# A nanobody against a thiol-disulfide isomerase/thioredoxin

The site on this thioredoxin-family protein posed a problem of mixed chemistry. Its helices and loops placed aromatic and aliphatic side chains among amides, hydroxyls and charges, so a binder had to cover nonpolar surface while accommodating the polar groups beside it.

Target sequence: MKKLFTLVFIFLIFTSAISQNKFGNPEVDPIQIQKTYEQWSVYNKKIMLSRDFIALDASSKEISKEIFLNQLANGSFIPIQLKSEANIFVYKLFAIQPKTDSSIKATINQIGFDAYKNYKMEGTAFPKFSFKDLSGNLVTNESMKGKIIVIKCWYIHCTPCIREFPQVNKLVEEYKDRKDILFISLAEDSPEQLKTFLARKPLSYVVIPDMKEYMNEALQLNSFPTHFILNKEGMIAKVLPNFESLEMALEKESKL

Starting nanobody sequence: EVQLQASGGGLVQAGGSLRLSCAASRSDFYIRLMGWYRQAPGKQRELVASISSDGNTIYPDSVKGRFAISRDNAENTVYLQMNSLKPEDTAVYYCNTIDSDLNLFWGQGTQVTVSS

Predicted starting complex, target first:
């Protein structure tokens, strides 16, 4: 085993430790994927840190999701999925190689921090909420209870937020017969700005204007778009960074 | 699309100080991950500082304690304060940002030259 470290250095594990390799091989070569920022970033979009997954440290030891995300936030590791059975997701930490593009380190530090922060919100109550939508209807923590609440946090100049509109509008249509699901959006912008913008770029969510202070202070958001799913008890079930993660998480929540 | 304009480079004696600035053209500046990088002749571009929207900072050991990144969200500007400058700090300095789709956007570089 120890004498074979040079052979394993070539990224070949033969009999190194069957108990250390009870999971499949990495989906991609950990060294090759780090050759450029573009190669890494394209692959990393496939990683969904919001999902349920088996988390492994760099030594293939199982660790908690909280520890895994915190180690990503230190900026010394990237996550790679290991091959596994269908519907079982295994993510392992791989060390960032010397002389890689340092943008990878800065970016995974931010991704890890955001994912950790989002994870720590799960199981907590949604902060006090009492605001009117663009039609003047009041939305409160009490009026949201008994429903699954899907929340989109956005602002008019957020290009990736606006890019999601066709997909989230389709999601609303998909769930239109579910009277126990409510789709609301929290928008930074004023009612006047939103009415002008939404006339050109429709959003099928209920729109709550003037949410900059609430999103910054009560939700402590540092990334947009951000999506929330609240369960019927008003607790945060998931905090999600994109539409693909939202769609998957809502499908699961809708079946509970 | 974000546009970045870096400025403040120049010639300075070893032990001196210099402050770089990078103005961003977007109103969403306050939520962006911002960074300063440098590239010396014949070397790869390397991170010298990054600052998150929450104000969390990263520095490599080569500049830690000498360089400080800060941001002014009212002016859409990120700064790099460089103190105790060494000839090894001579490079072209770039600012960048990274969007939520992981796309990189770079400003034009500014030359910093530290004479012995």

The structures were models, and computation alone decided whether a substitution strengthened, weakened or maintained binding. Residues were numbered sequentially along each chain, without an antibody numbering scheme. Each mutant carried one substitution in the binder and was compared with the template, the best design up to that point.

## CDR3 and CDR2 against the helical face and its border

The mutant with L to S at position 102, in CDR3, was level with the template by the score. Leucine had packed against target S41 and I111, while its backbone made a hydrogen bond to target Y37. Serine gave up the packing but preserved that bond, which needs no particular side chain. The leucine's nonpolar contacts therefore seemed dispensable, although a new bond from binder Y30 to the backbone of target N222 may have offset their loss. The template kept leucine.

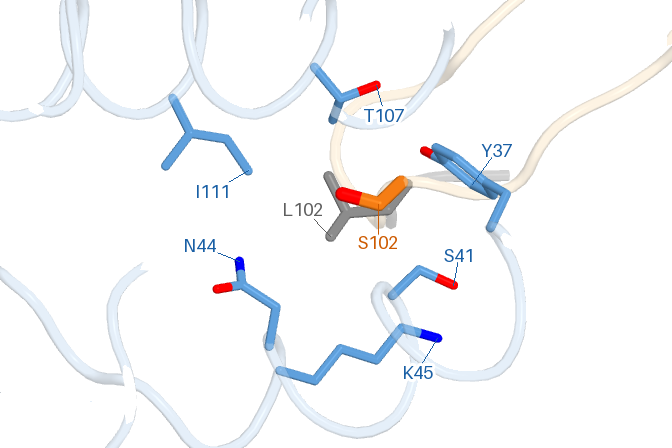
L to S at binder position 102, with the old side chain in gray, the new one in orange and target residues, including Y37, S41 and I111, in blue. Throughout, dashed lines are the polar contacts of just the one model drawn; the text follows the consensus of the predictions, so the two can differ.

Changing D to Q at position 54, in CDR2, was predicted to leave binding about the same. Aspartate had formed a salt bridge with target K117 and had both packed against and hydrogen-bonded to target N222. The longer, neutral glutamine only grazed N222. Salt bridges exposed to water often contribute little, which may explain the tolerance. Aspartate stayed.

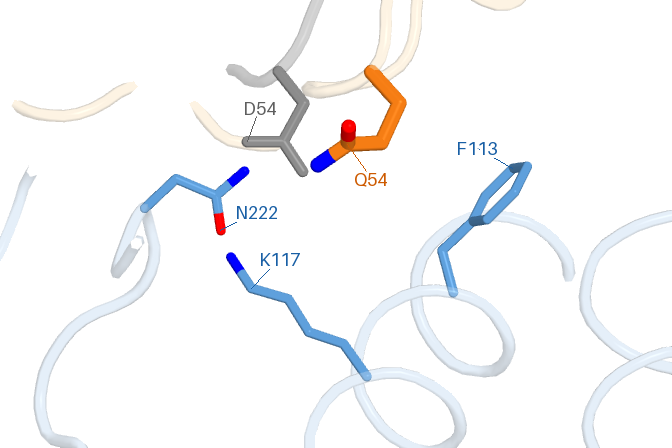
D to Q at binder position 54, with target F113, K117 and N222.

Substituting S to G at position 50, also in CDR2, was predicted to diminish binding. Serine had made only slight contact with target A106, and glycine made no lasting contact with the target. Binder S53 also lost its bond to the backbone of target N222, and binder D54 its packing on that residue. Glycine's flexibility may have loosened the loop, and the template was unchanged.

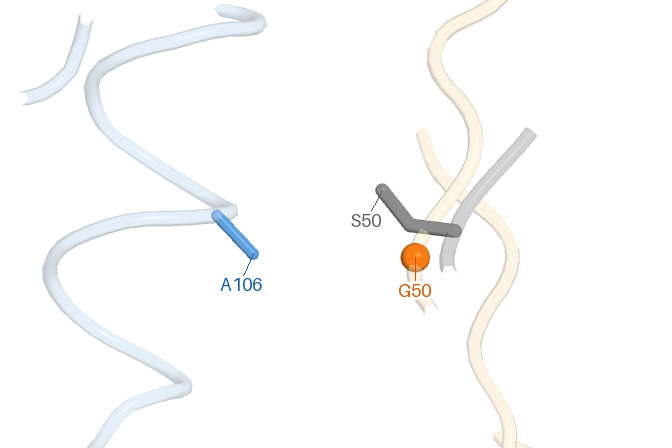
S to G at binder position 50, with target A106.

## CDR1 and CDR2 around target N222 and F113

The mutant with I to Y at position 31, in CDR1, was expected to be a stronger binder. Isoleucine had packed against target Y155 and F224. Tyrosine retained both contacts, added packing on target N222 and made hydrogen bonds to target E188 and N216. A ring tipped with a hydroxyl apparently suited a surface where aromatic and polar residues lay together. This mutant became the template.

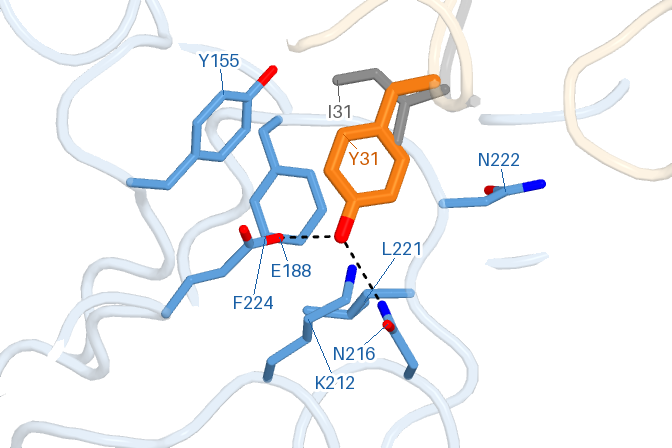
I to Y at binder position 31, with target Y155, E188, N216, N222 and F224.

With S to R at position 53, in CDR2, the mutant was inferior by the score. Serine had hydrogen-bonded to target N222, including its backbone. Arginine kept the backbone bond, packed on target Q110, N222 and S223, added hydrogen bonds to Q110 and S223, and formed a salt bridge with target D114. However, binder D54 now lay near the like charge of D114, and binder Y30 lost its bond to target E188. These costs possibly outweighed the new contacts, and serine was retained.

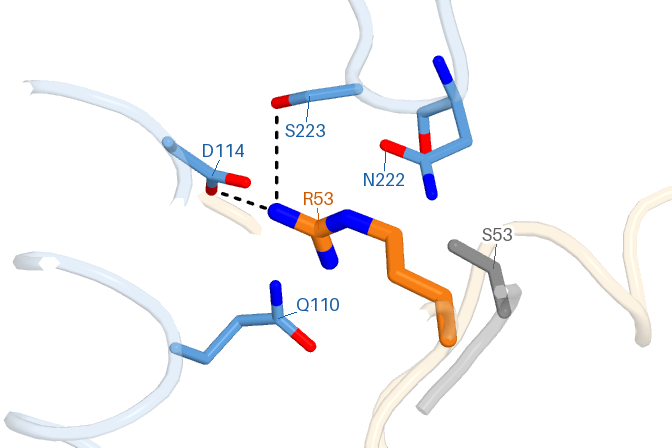
S to R at binder position 53, with target Q110, D114, N222 and S223.

Changing N to R at position 56, further along CDR2, was predicted to boost binding. Asparagine had scarcely reached target F113, whereas arginine packed against it. Arginine's long chain and flat, charged tip can both lie against an aromatic ring, a plausible source of the gain. The template now carried Y31 and R56.

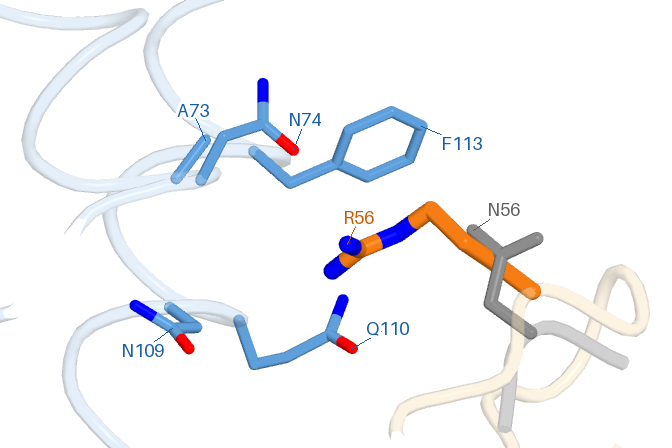
N to R at binder position 56, with target N109, Q110 and F113.

The mutant with R to W at position 56 was expected to be a far weaker binder. Tryptophan still packed on target F113 and also reached target N74, but binder Y31 lost its bond to target N216 and binder L33 its packing on target Q110. Contact with F113 was evidently insufficient by itself. The bulky, rigid ring may have shifted the binder where flexible arginine had fitted, and R56 remained.

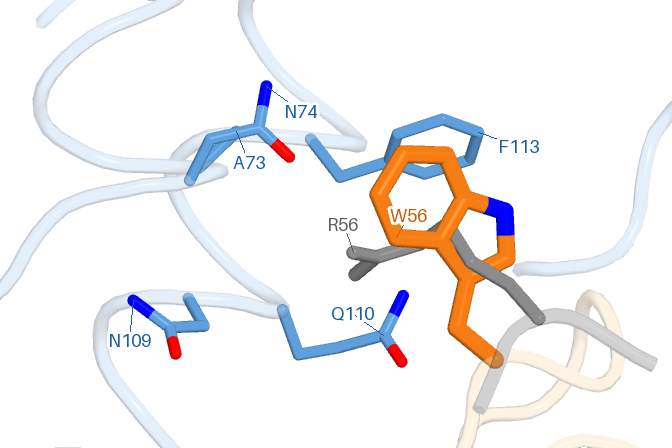
R to W at binder position 56, with target N74, Q110 and F113.

Substituting Y to N at position 31 was predicted to diminish binding. In this template, tyrosine packed on target Y155, N216, N222 and F224 and bonded to target E188 and N216. Asparagine instead lay against target S223 and F224 and bonded to the backbone of F224. Binder D28 also lost its bond to target Y155. A short amide seemed unable to span the distance that tyrosine had covered, so tyrosine was kept.

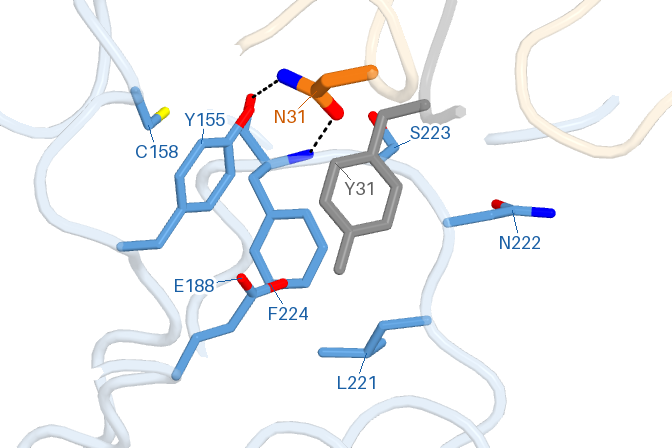
Y to N at binder position 31, with target Y155, E188, S223 and F224.

The mutant with D to N at position 54 was inferior by the score. By this stage aspartate only brushed target F113 and N222, and the similarly shaped, neutral asparagine packed on N222. The local contacts did not explain the decline, although in CDR1, binder D28 and Y31 lost their bonds to target Y155 and N216, respectively. Since glutamine had been tolerated in the starting design, a simple need for negative charge was unlikely. Aspartate stayed.

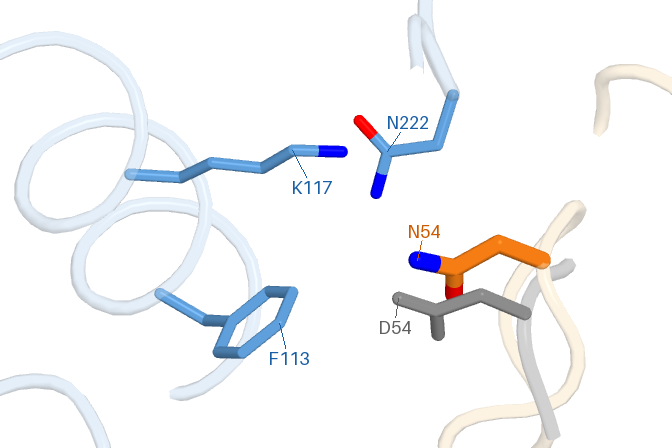
D to N at binder position 54, with target F113, K117 and N222.

Changing R to F at position 56 gave a mutant expected to be a weaker binder. Phenylalanine abandoned arginine's packing on target F113 and made only glancing contact with target A73 and N74. As with tryptophan, binder L33 came away from target Q110. Both results suggested that a long, flexible, polar side chain suited this position better than an aromatic ring. The template kept R56.

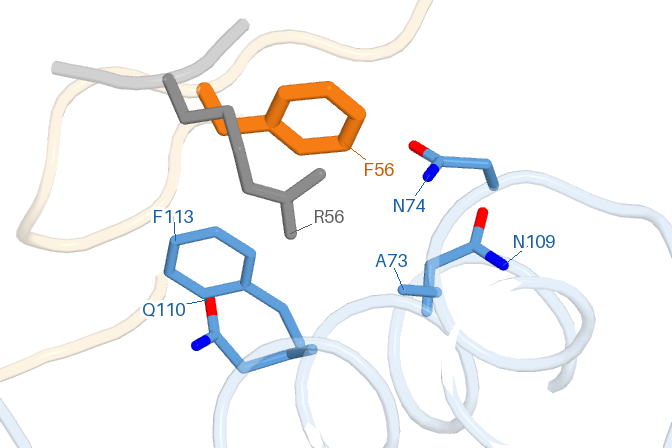
R to F at binder position 56, with target A73, N74 and F113.

## CDR3 beside target Y37

Substituting L to M at position 104, in CDR3, was predicted to preserve binding. Leucine had packed on target Y37 and S103, and methionine held only Y37. Meanwhile, binder I98 exchanged its contact with target T107 for one with target Y37. Either nonpolar side chain seemed adequate to cover the ring, and leucine remained.

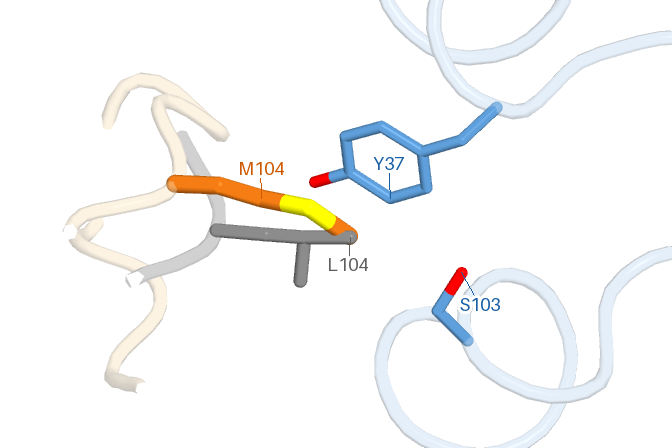
L to M at binder position 104, with target Y37 and S103.

## CDR1 beside target Y155 and E188

The mutant with Y to F at position 31 was expected to be a weaker binder. Removing the hydroxyl eliminated the hydrogen bonds to target E188 and N216, and the ring lost its packing too, retaining only a faint contact with target N222. Binder D28 also separated from target Y155. The hydroxyl thus appeared to hold the ring in place and help seat the loop. Tyrosine was retained.

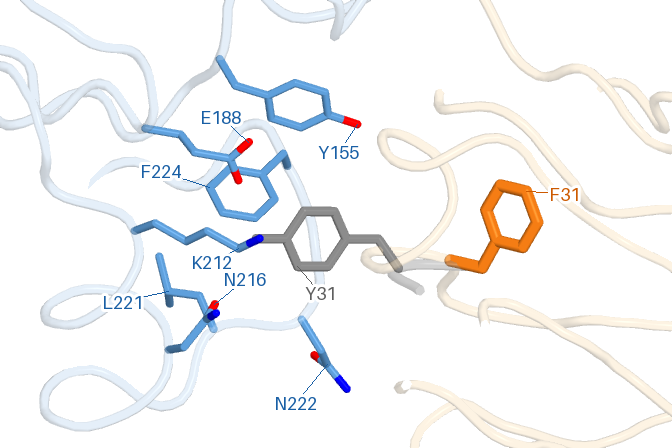
Y to F at binder position 31, with target Y155, E188, N216, N222 and F224.

Changing Y to W at position 30 was predicted to diminish binding. This tyrosine had bonded to target E188 and packed against E188 and target K212. Tryptophan hardly contacted E188, and the neighboring binder Y31 lost its bond to target N216. Although tryptophan can donate a hydrogen bond, its donor sits within a larger ring system and was probably poorly placed for the carboxylate. Y30 stayed.

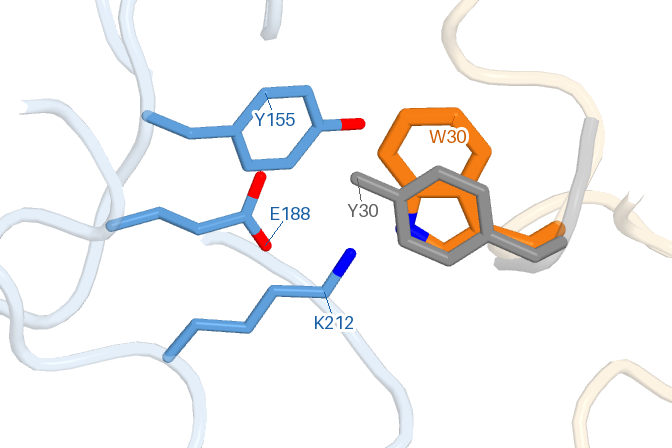
Y to W at binder position 30, with target Y155, E188 and K212.

With Y to W at position 31, the mutant was inferior by the score. Tryptophan reproduced much of tyrosine's role, packing on target Y155, N216 and F224, adding target M215 and bonding to target E188. It lacked the bond to N216 and the packing on N222. A hydroxyl can both donate and accept hydrogen bonds, whereas the indole NH only donates, which may explain why tyrosine alone engaged both polar partners. The template kept Y31.

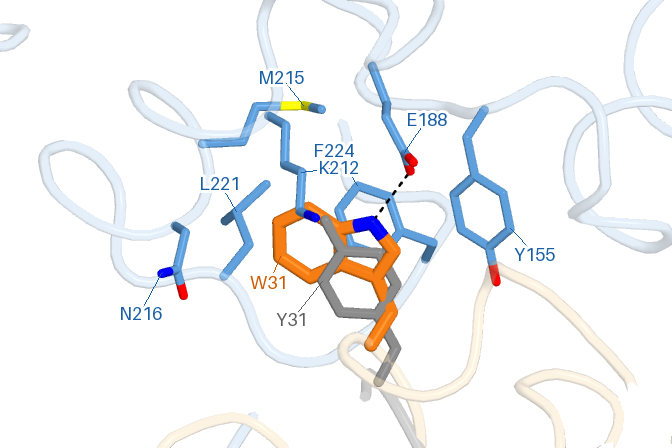
Y to W at binder position 31, with target Y155, E188, M215, N216 and F224.

The mutant with D to Q at position 28 was expected to be a weaker binder. Aspartate had packed on target Y155 and hydrogen-bonded to it. Glutamine retained the packing but reached on to target E188 and bonded there instead. A short carboxylate may have been the better partner for the hydroxyl of Y155, especially as binder Y30 and Y31 already served E188. Aspartate was kept.

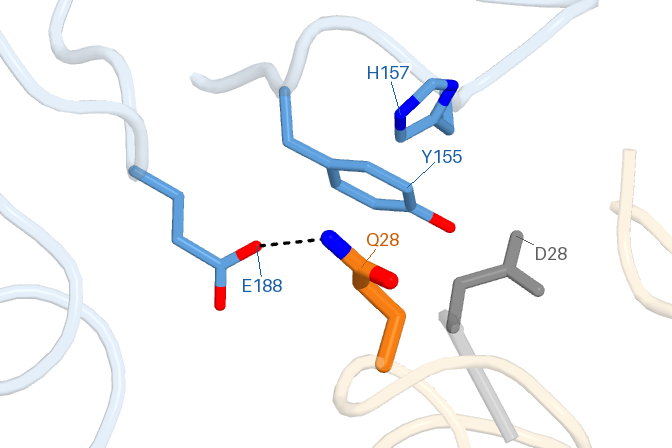
D to Q at binder position 28, with target Y155, H157 and E188.

## Packing around target K105 and P160

Substituting I to L at position 58, in CDR2, was predicted to boost binding. Isoleucine had packed on target N109. Leucine kept that contact and added target K105, while binder L47, in the framework, gained packing on target A106. The two isomers differ in where they branch, and leucine's more distant branch probably fitted better against the helix and the hydrocarbon portion of the lysine. L58 joined Y31 and R56 in the template.

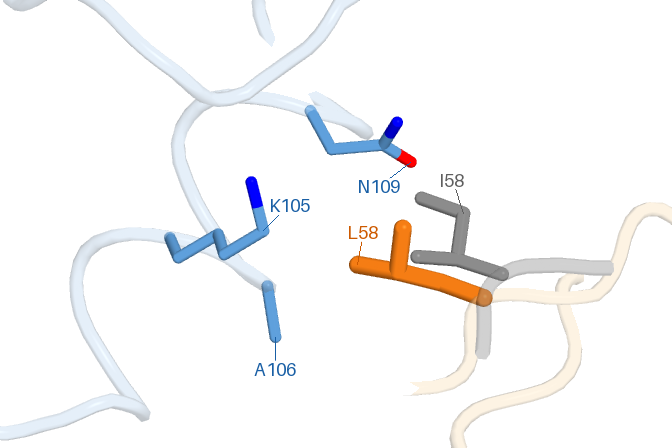
I to L at binder position 58, with target K105, A106 and N109.

The mutant with S to M at position 100, in CDR3, was comparable to the template by the score. Serine had lain just within reach of target P160 and F224, whereas methionine packed on both and on target S223. The extra contact brought no clear predicted benefit, perhaps because ordering a flexible side chain carries its own cost. Serine remained.

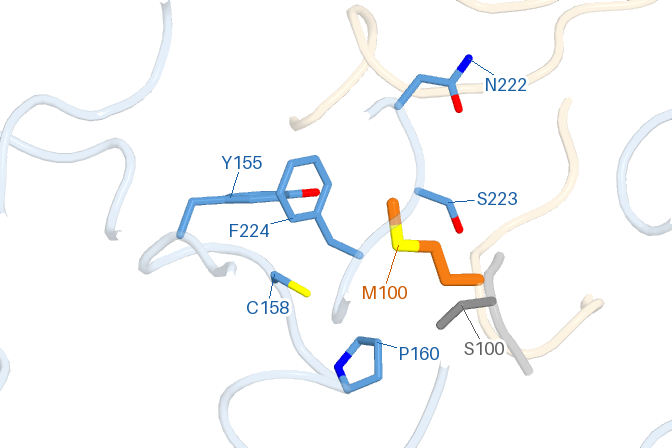
S to M at binder position 100, with target P160, S223 and F224.

## The interface as a whole

The best design combined I to Y at position 31, N to R at position 56 and I to L at position 58. It was expected to be a far stronger binder than the starting nanobody, and its interface was predicted with confidence.

Final nanobody sequence: EVQLQASGGGLVQAGGSLRLSCAASRSDFYYRLMGWYRQAPGKQRELVASISSDGRTLYPDSVKGRFAISRDNAENTVYLQMNSLKPEDTAVYYCNTIDSDLNLFWGQGTQVTVSS

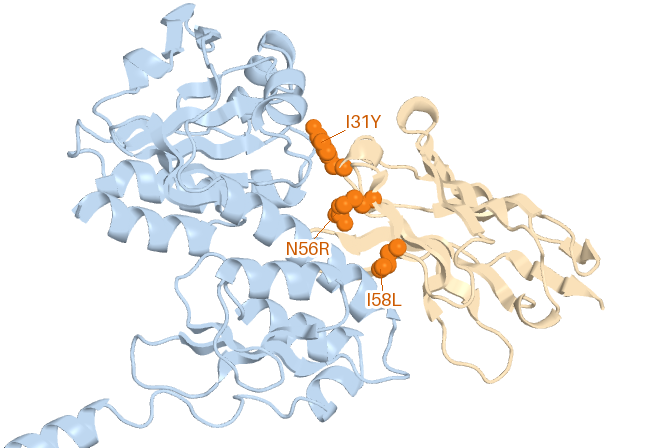
The whole final complex, with the target in pale blue, the binder in pale orange and the side chains that differ from the start as orange spheres.

In CDR1, the predictions favored a ring with a hydroxyl at position 31, packed among target Y155, N222 and F224 and bonded to target E188 and N216. They also favored tyrosine at position 30, facing E188, and a short acidic side chain at position 28, facing Y155.

In CDR2, they favored a small serine at position 53 beside target N222 and leucine at position 58 against target K105 and N109. Position 56 was best served by arginine, which in the final model packed on target F113 and hydrogen-bonded to target N109 and Q110.

CDR3 appeared more permissive, tolerating serine at position 102 and methionine at position 100 or 104. The salt bridge from binder D101 to target R163 and the framework bonds from binder Y37 and L47 to target S103 and S102 were present in both the starting and final models, but these binder positions were never varied.

The predictions argued against aromatic rings at position 56, replacing either CDR1 tyrosine, glutamine at 28, glycine at 50, arginine at 53 and asparagine at 54. Overall, they favored side chains that fitted their own part of the target while leaving the CDR1 hydrogen bonds intact, and additional contacts alone did not ensure stronger predicted binding.